Sequence changes in a minibinder against Coccolithovirus Rpb6

The target was RNA polymerase Rpb6 from Coccolithovirus.

Target sequence: MYPVQTSSYLTRFELARLAGIVELQLQDNKTSVIDSSKTLHDQAVDIVLNKETDIVIRRILPGDSYEDVSLKTLETSHLKI

Starting binder sequence: GKPLIVTFNQADYEKLDKILDKIKKRLGKKSKDFDLALAANLLKAIEAGEKNLEEKVLEFGEEYLKENQ

This is the structural model for those sequences.
């Protein structure tokens, strides 16, 4: 039995999935057009990268364990355009 | 309310990284937008149960470059 501490960085796959989820949330919300010069996808990506949403990432580890990491604690600067 | 919890399997990331890096090297595009688009497409292919992940993502990447050059 050993706990494993996962990366302090948000992965590109985590960003891709979270952005998709946030985009669907924006589509369901009347206030989703915050910046008409951007697509909903681009707005969703910015929301995730700027940590404007409260998401917990559950990273499944070997042995049926997992580590819950708040989006707000993860480094995201490496993914910003 | 409870925060949204999104679950990721860490073992899958190693295989996916190899596929994406292979495709990016083959297509020669170095862009964070392209990287994210490939990652999203790969995740969608997995959810659809696609057996030819690398081939499908390569096809998507080629079409993406034609539309975004």
């Amino acid at each position: 039995m050993y706990p494993v501490q996962t990366s302090s960085y948000l992965t590109r796959f985590e960003l891709a999935r979270l952005a998709g989820i946030v985009e669907l949330q924006l589509q369901d919300n009347k206030t989703s057009v915050i910046d008409s010069s951007k697509t909903l996808h681009d707005q969703a990506v910015d929301i995730v990268l700027n940590k404007e949403t409260d998401i917990v990432i559950r990273r499944i580890l070997p042995g049926d364990s997992y580590e819950d990491v708040s989006l707000k604690t993860l480094e995201t600067s490496h993914l910003k355009i | 309310g409870k925060p949204l919890i999104v679950t990721f399997n860490q073992a899958d990331y190693e295989k996916l990284d190899k596929i994406l890096d292979k495709i990016k090297k083959r297509l020669g595009k170095k862009s964070k937008d392209f990287d994210l688009a490939l990652a999203a497409n790969l995740l969608k292919a997995i959810e659809a149960g696609e057996k030819n992940l690398e081939e499908k993502v390569l096809e998507f990447g080629e079409e993406y470059l034609k539309e975004n050059q």

All structures and binding effects were predicted by computation, and none was measured experimentally.

Round 1 changed binder Val6 to Glu, Leu20 to Trp, Ala39 to Met and Glu47 to Trp, and computed binding went down. The variant could not be placed reliably on the target. Val6 had rested against target Arg17, Leu18 and Ile21, while Leu20 and Ala39 touched target Phe13, so buried charge and crowding were plausible causes. Trp47 also could not reproduce the glutamate's salt bridge to target Arg17. The starting design remained the running best.

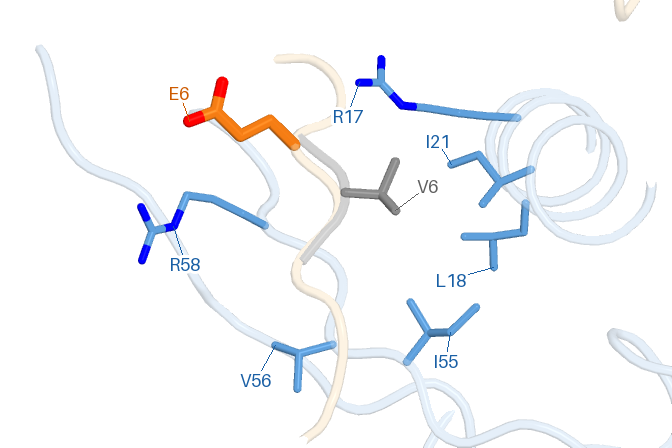
Binder Val6 to Glu, with the old side chain gray, the new one orange, and target residues including Arg17, Leu18 and Ile21 blue. The close-ups each come from a single predicted structure, whose polar contacts are dashed; a bond that most other predictions lack is treated as absent in the text.

In round 2, binder Phe8 to Met, Leu16 to Asn and Lys32 to Leu gave a better predicted binder, which became the running best. Met8 kept the backbone hydrogen bonds to target Arg58 and Ile60 and additionally reached target Phe13, perhaps through its flexibility. Asn16 still touched that ring. Leu32 gave up hydrogen bonds to the target backbone at His78 and Lys80 and only grazed a hydrophobic patch around target Leu15 and Leu79.

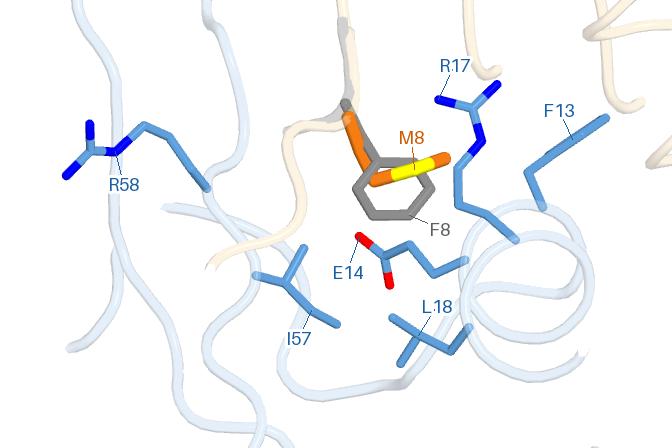
Binder Phe8 to Met beside target Phe13, Glu14, Arg17 and Ile57.

Round 3 introduced binder Pro3 to Asp, Leu4 to Ile, Asn16 to Glu and Glu47 to Lys; the modelled interaction got weaker, and the set was dropped. Asp3 put negative charge near target Asp54, and Lys47 lost the salt bridge to target Arg17. Since the other mutations preserved their contacts, electrostatics seemed the likeliest explanation.

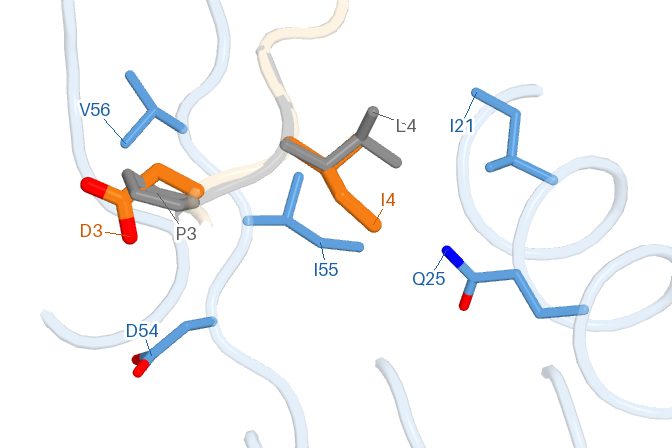
Binder Leu4 to Ile and Pro3 to Asp near target Asp54, Ile55 and Val56.

With Tyr13 to Arg, Asp17 to Phe, Leu20 to Asp and Asp21 to Gln, the binder of round 4 was far less likely to bind, by the model, and was discarded. No dependable bound arrangement emerged. The original aspartates had formed salt bridges with target Arg12, and Tyr13 and Leu20 had lain against target Phe13, so charge pairing and hydrophobic contact were probably lost together.

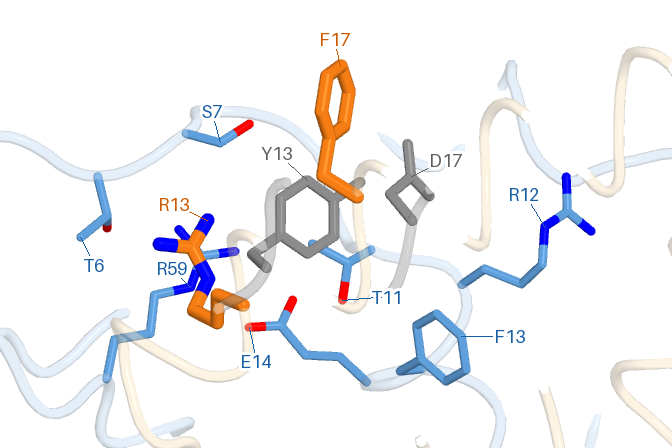
Binder Tyr13 to Arg and Asp17 to Phe with target Thr11, Arg12 and Phe13.

Round 5 combined binder Gln10 to Met, Tyr13 to Met, Asp35 to Gln and Glu59 to Ala, a set that was favored by the calculation and carried forward. In the loop after the binder's first strand, Met10 added packing against target Ile60, plausibly a good partner for a nonpolar side chain. Met13 stayed on target Phe13, Gln35 replaced a salt bridge to target Arg12 with a hydrogen bond, and Ala59 made no lasting contact.

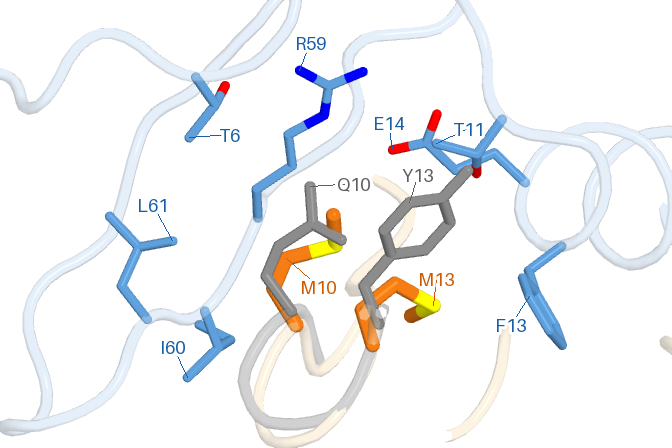
Binder Gln10 to Met and Tyr13 to Met with target Phe13, Arg59, Ile60 and Leu61.

In round 6, binder Leu4 to Ser, Val6 to Ala, Asn16 to Met and Leu36 to Ile left computed binding about the same, and the running best stood. Ala6 lost the valine's side-chain contacts, while Ser4 picked up target Ile55. Both kept their backbone hydrogen bonds to the target strand, which may explain the tolerance, although opposing effects could have cancelled.

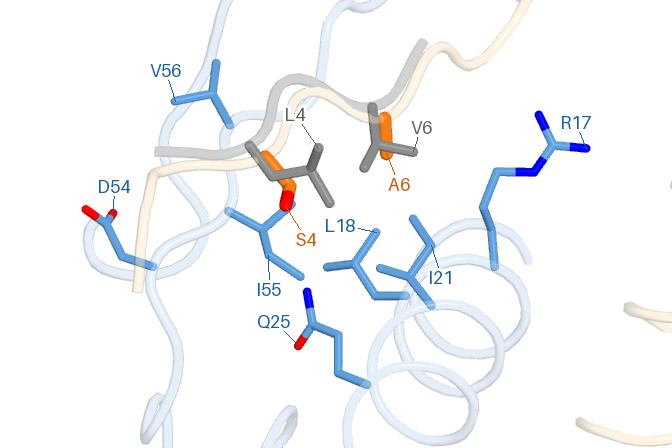
Binder Val6 to Ala and Leu4 to Ser near target Leu18, Ile21, Ile55 and Val56.

Round 7 changed binder Lys2 to Asn and Asp17 to Glu. The modelled interaction got stronger, and both were retained. Position 2 had no persistent contact in either form. Glu17, in the first helix, kept the salt bridge to target Arg12 and also reached target Phe13, suggesting that its extra methylene was useful.

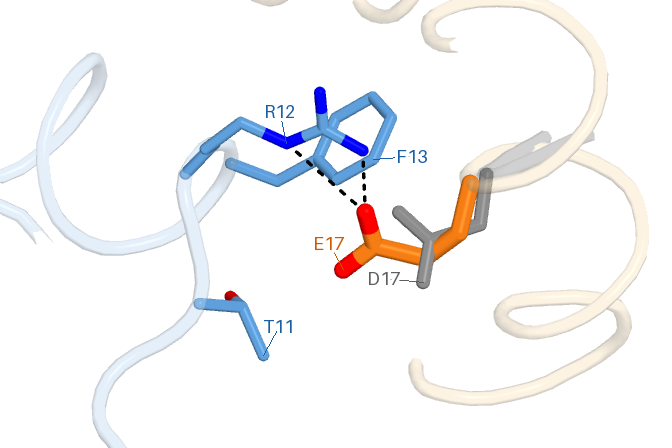
Binder Asp17 to Glu beside target Thr11, Arg12 and Phe13.

After binder Lys15 to Arg, Asp33 to Lys, Leu36 to Val and Leu42 to Met in round 8, computed binding went up, giving a new running best. Asp33, in the second helix, had sat near target Asp42, and lysine turned that repulsion into a salt bridge, a likely though not isolated source of the gain. Val36 kept contact with target Leu15 and Ala16 but no longer reached target Arg12 or Val45. Met42 stayed on target Phe13, and Arg15 did not engage the target.

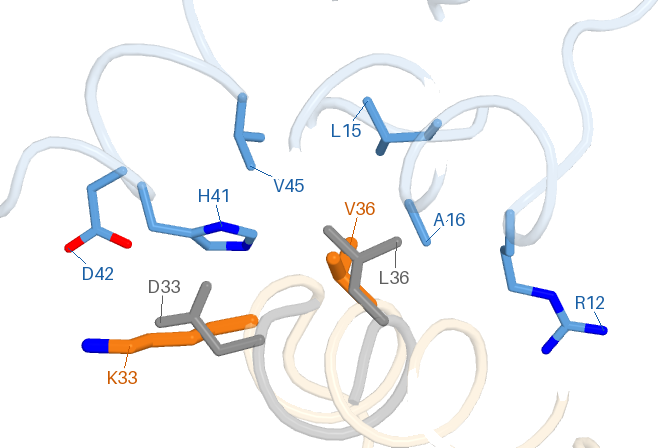
Binder Leu36 to Val and Asp33 to Lys with target Leu15, Ala16 and Asp42.

Round 9 made binder Met10 to Asp, Leu20 to Met and Leu32 to Gly, producing a much poorer predicted binder that was not kept. Asp10 only brushed target Ile60 and Leu61 and lost its backbone hydrogen bond. Gly32 traded packing against target Leu15 and Leu79 for a backbone hydrogen bond to target Ile81. Met20 kept the same partners, so the loss of nonpolar contact at the other sites probably mattered more.

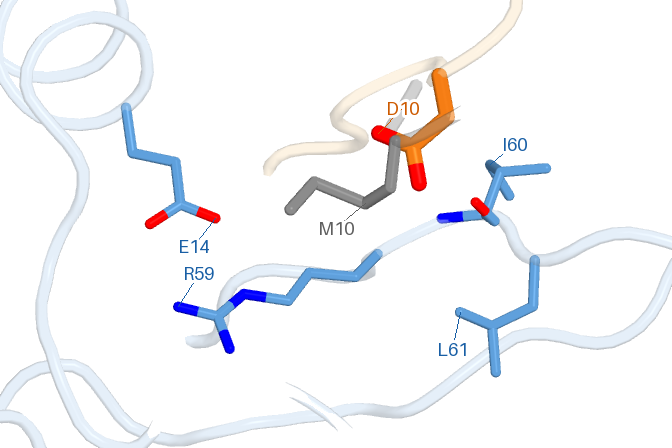
Binder Met10 to Asp beside target Arg59, Ile60 and Leu61.

Binder Met10 to Val, Ala40 to Leu and Met42 to Trp, in round 10, were strongly disfavored by the calculation and set aside. The contacts did not readily explain this: Val10 and Trp42 retained their partners, and Leu40 hardly met the target. Binder Thr7 lost its hydrogen bond to target Arg17, possibly because added bulk in the second helix shifted the fit.

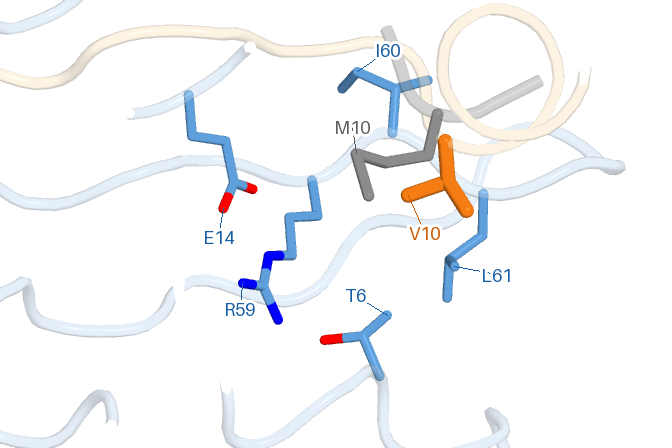
Binder Met10 to Val beside target Arg59, Ile60 and Leu61.

Round 11 combined binder Leu4 to Ser, Val6 to Ala, Arg26 to Glu and Gln35 to Glu; computed binding went down, and the running best was unchanged. Glu35 formed a salt bridge with target Arg12, and Glu26 stayed clear of the target. Ala6 again lost its packing, this time with no new contact from Ser4, while binder Pro3 and Thr7 also lost packing. The salt bridge apparently did not offset a looser strand.

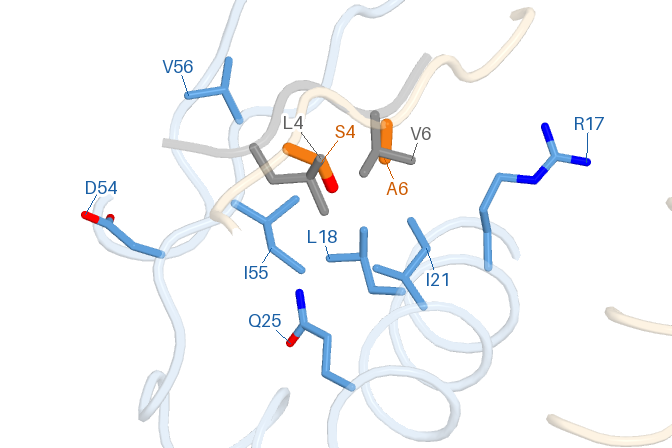
Binder Val6 to Ala and Leu4 to Ser with target Arg17, Leu18, Ile21 and Ile55.

In round 12, binder Val6 to Leu, Ala11 to Thr and Leu32 to Phe made the modelled interaction much weaker and were rejected. Leu6 no longer touched target Ile21 or Ile55, and binder Glu47 lost its salt bridge to target Arg17. Thr11 remained peripheral, while Phe32 spread to target Val45, Leu49 and Ile81. The larger side chains may have displaced the binder despite that wider contact.

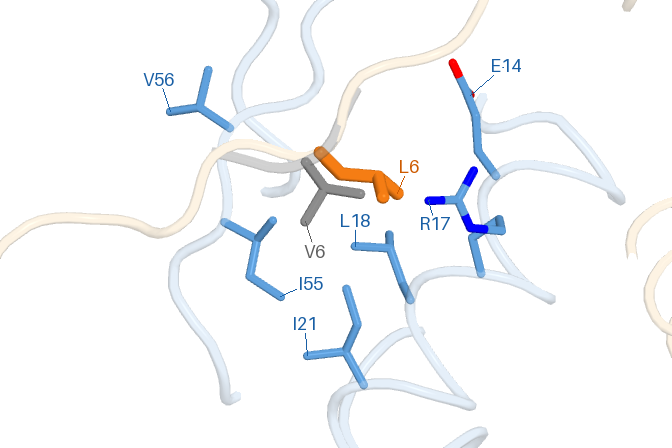
Binder Val6 to Leu among target Arg17, Leu18, Ile21 and Ile55.

Round 13 introduced binder Met8 to Trp, Gln35 to Glu and Leu43 to Trp. The variant was far less likely to bind, by the model, and was dropped. Trp8 kept the methionine's partners and Glu35 paired with target Arg12, but Trp43 moved from target Phe13 to Arg17. Binder Val6, Met10 and Leu20 each lost some packing, consistent with bulky indole rings wedging the surfaces apart.

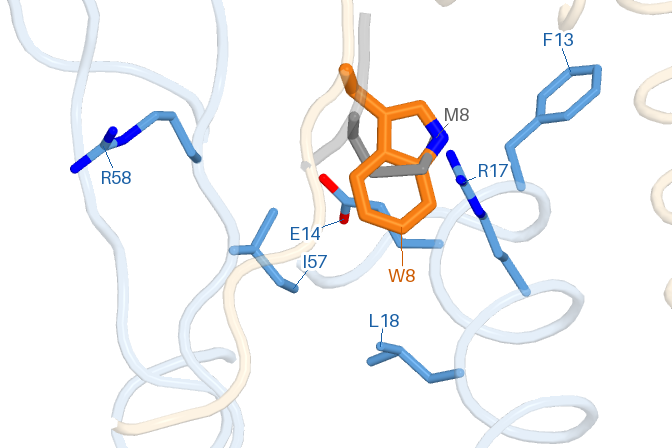
Binder Met8 to Trp among target Phe13, Glu14, Arg17 and Ile57.

With binder Asn16 to Arg, Ala39 to Gly and Glu47 to Asp in round 14, computed binding went down sharply, and none was adopted. Arg16 still lay against target Phe13, but Gly39 scarcely reached it and may also have destabilized the helix. Asp47 lost the salt bridge to target Arg17, presumably because it was too short.

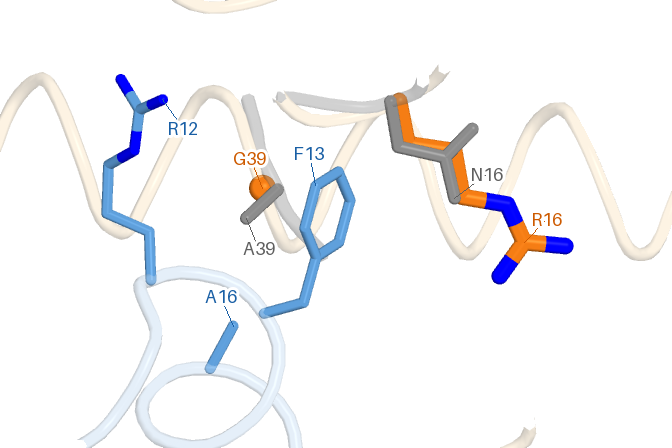
Binder Ala39 to Gly and Asn16 to Arg near target Arg12, Phe13 and Ala16.

Round 15 paired binder Leu4 to Ser with Glu17 to Asp and gave a poorer predicted binder, leaving the running best in place. Ser4 added a backbone hydrogen bond to target Asp54. Asp17 held the salt bridge to target Arg12 but lost target Phe13. This agreed with round 7 in suggesting a preference for glutamate, although neither round changed that position alone.

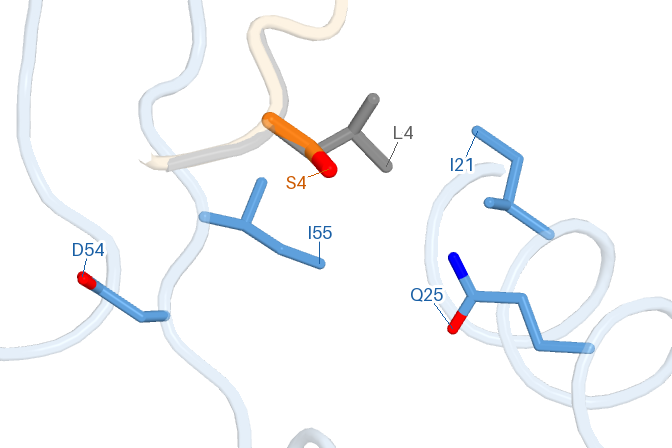
Binder Leu4 to Ser near target Ile21, Gln25, Asp54 and Ile55.

In round 16, binder Met13 to Val, Lys33 to Tyr, Ala39 to Leu and Met42 to Ser were heavily disfavored by the calculation and discarded. Tyr33 gained hydrogen bonds with target His41 and Asp46 but gave up the salt bridge to target Asp42. Val13 and Leu39 still touched target Phe13, whereas Ser42 and binder Leu20 did not, suggesting that the enclosure of that ring had been disturbed.

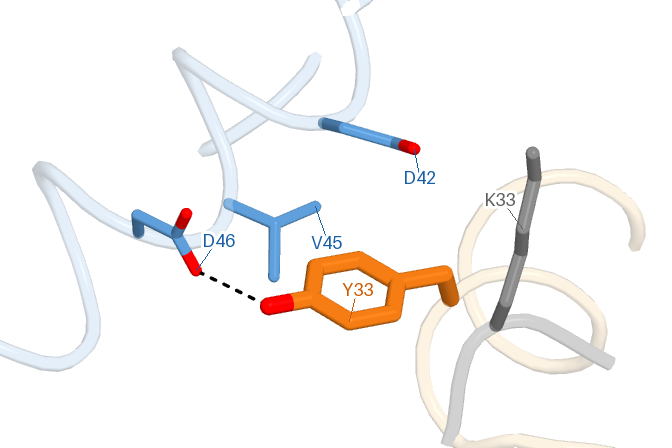
Binder Lys33 to Tyr beside target Asp42, Val45 and Asp46.

The best design overall was that of round 8, which carried the mutations of rounds 2, 5, 7 and 8. It was a far better predicted binder than the start, with a confidently modelled interface.

Final binder sequence: GNPLIVTMNMADMERNEKILDKIKKRLGKKSLKFQVALAANMLKAIEAGEKNLEEKVLAFGEEYLKENQ

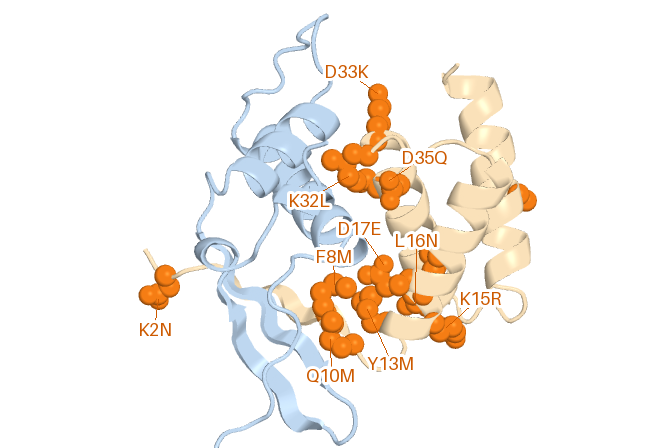
The whole final complex, with the target pale blue, the binder pale orange and side chains that differ from the start as orange spheres.

Because mutations always came in groups, preferences at single positions remained inferences. The predictions favored a binder whose backbone at positions 4, 6, 8 and 10 paired with the target strand at Val56, Arg58 and Ile60, with compact valine at 6 and flexible, nonpolar methionine at 8 and 10. They also favored surrounding target Phe13 with small or medium, mostly hydrophobic side chains, notably binder Met8, Met13, Leu20, Ala39, Met42 and Leu43, while binder Leu32 and Val36 covered the patch around target Leu15.

Around this core, the predictions favored complementary polar groups of sufficient reach: binder Glu17, Asp21 and Gln35 for target Arg12, binder Glu47 for target Arg17, and binder Lys33 for target Asp42. They disfavored combinations that broke the salt bridges at binder positions 17, 21, 33 or 47, put acids at the nonpolar positions 6, 10 or 20, introduced tryptophan around target Phe13, or cut contacting residues of the second helix down to glycine or serine.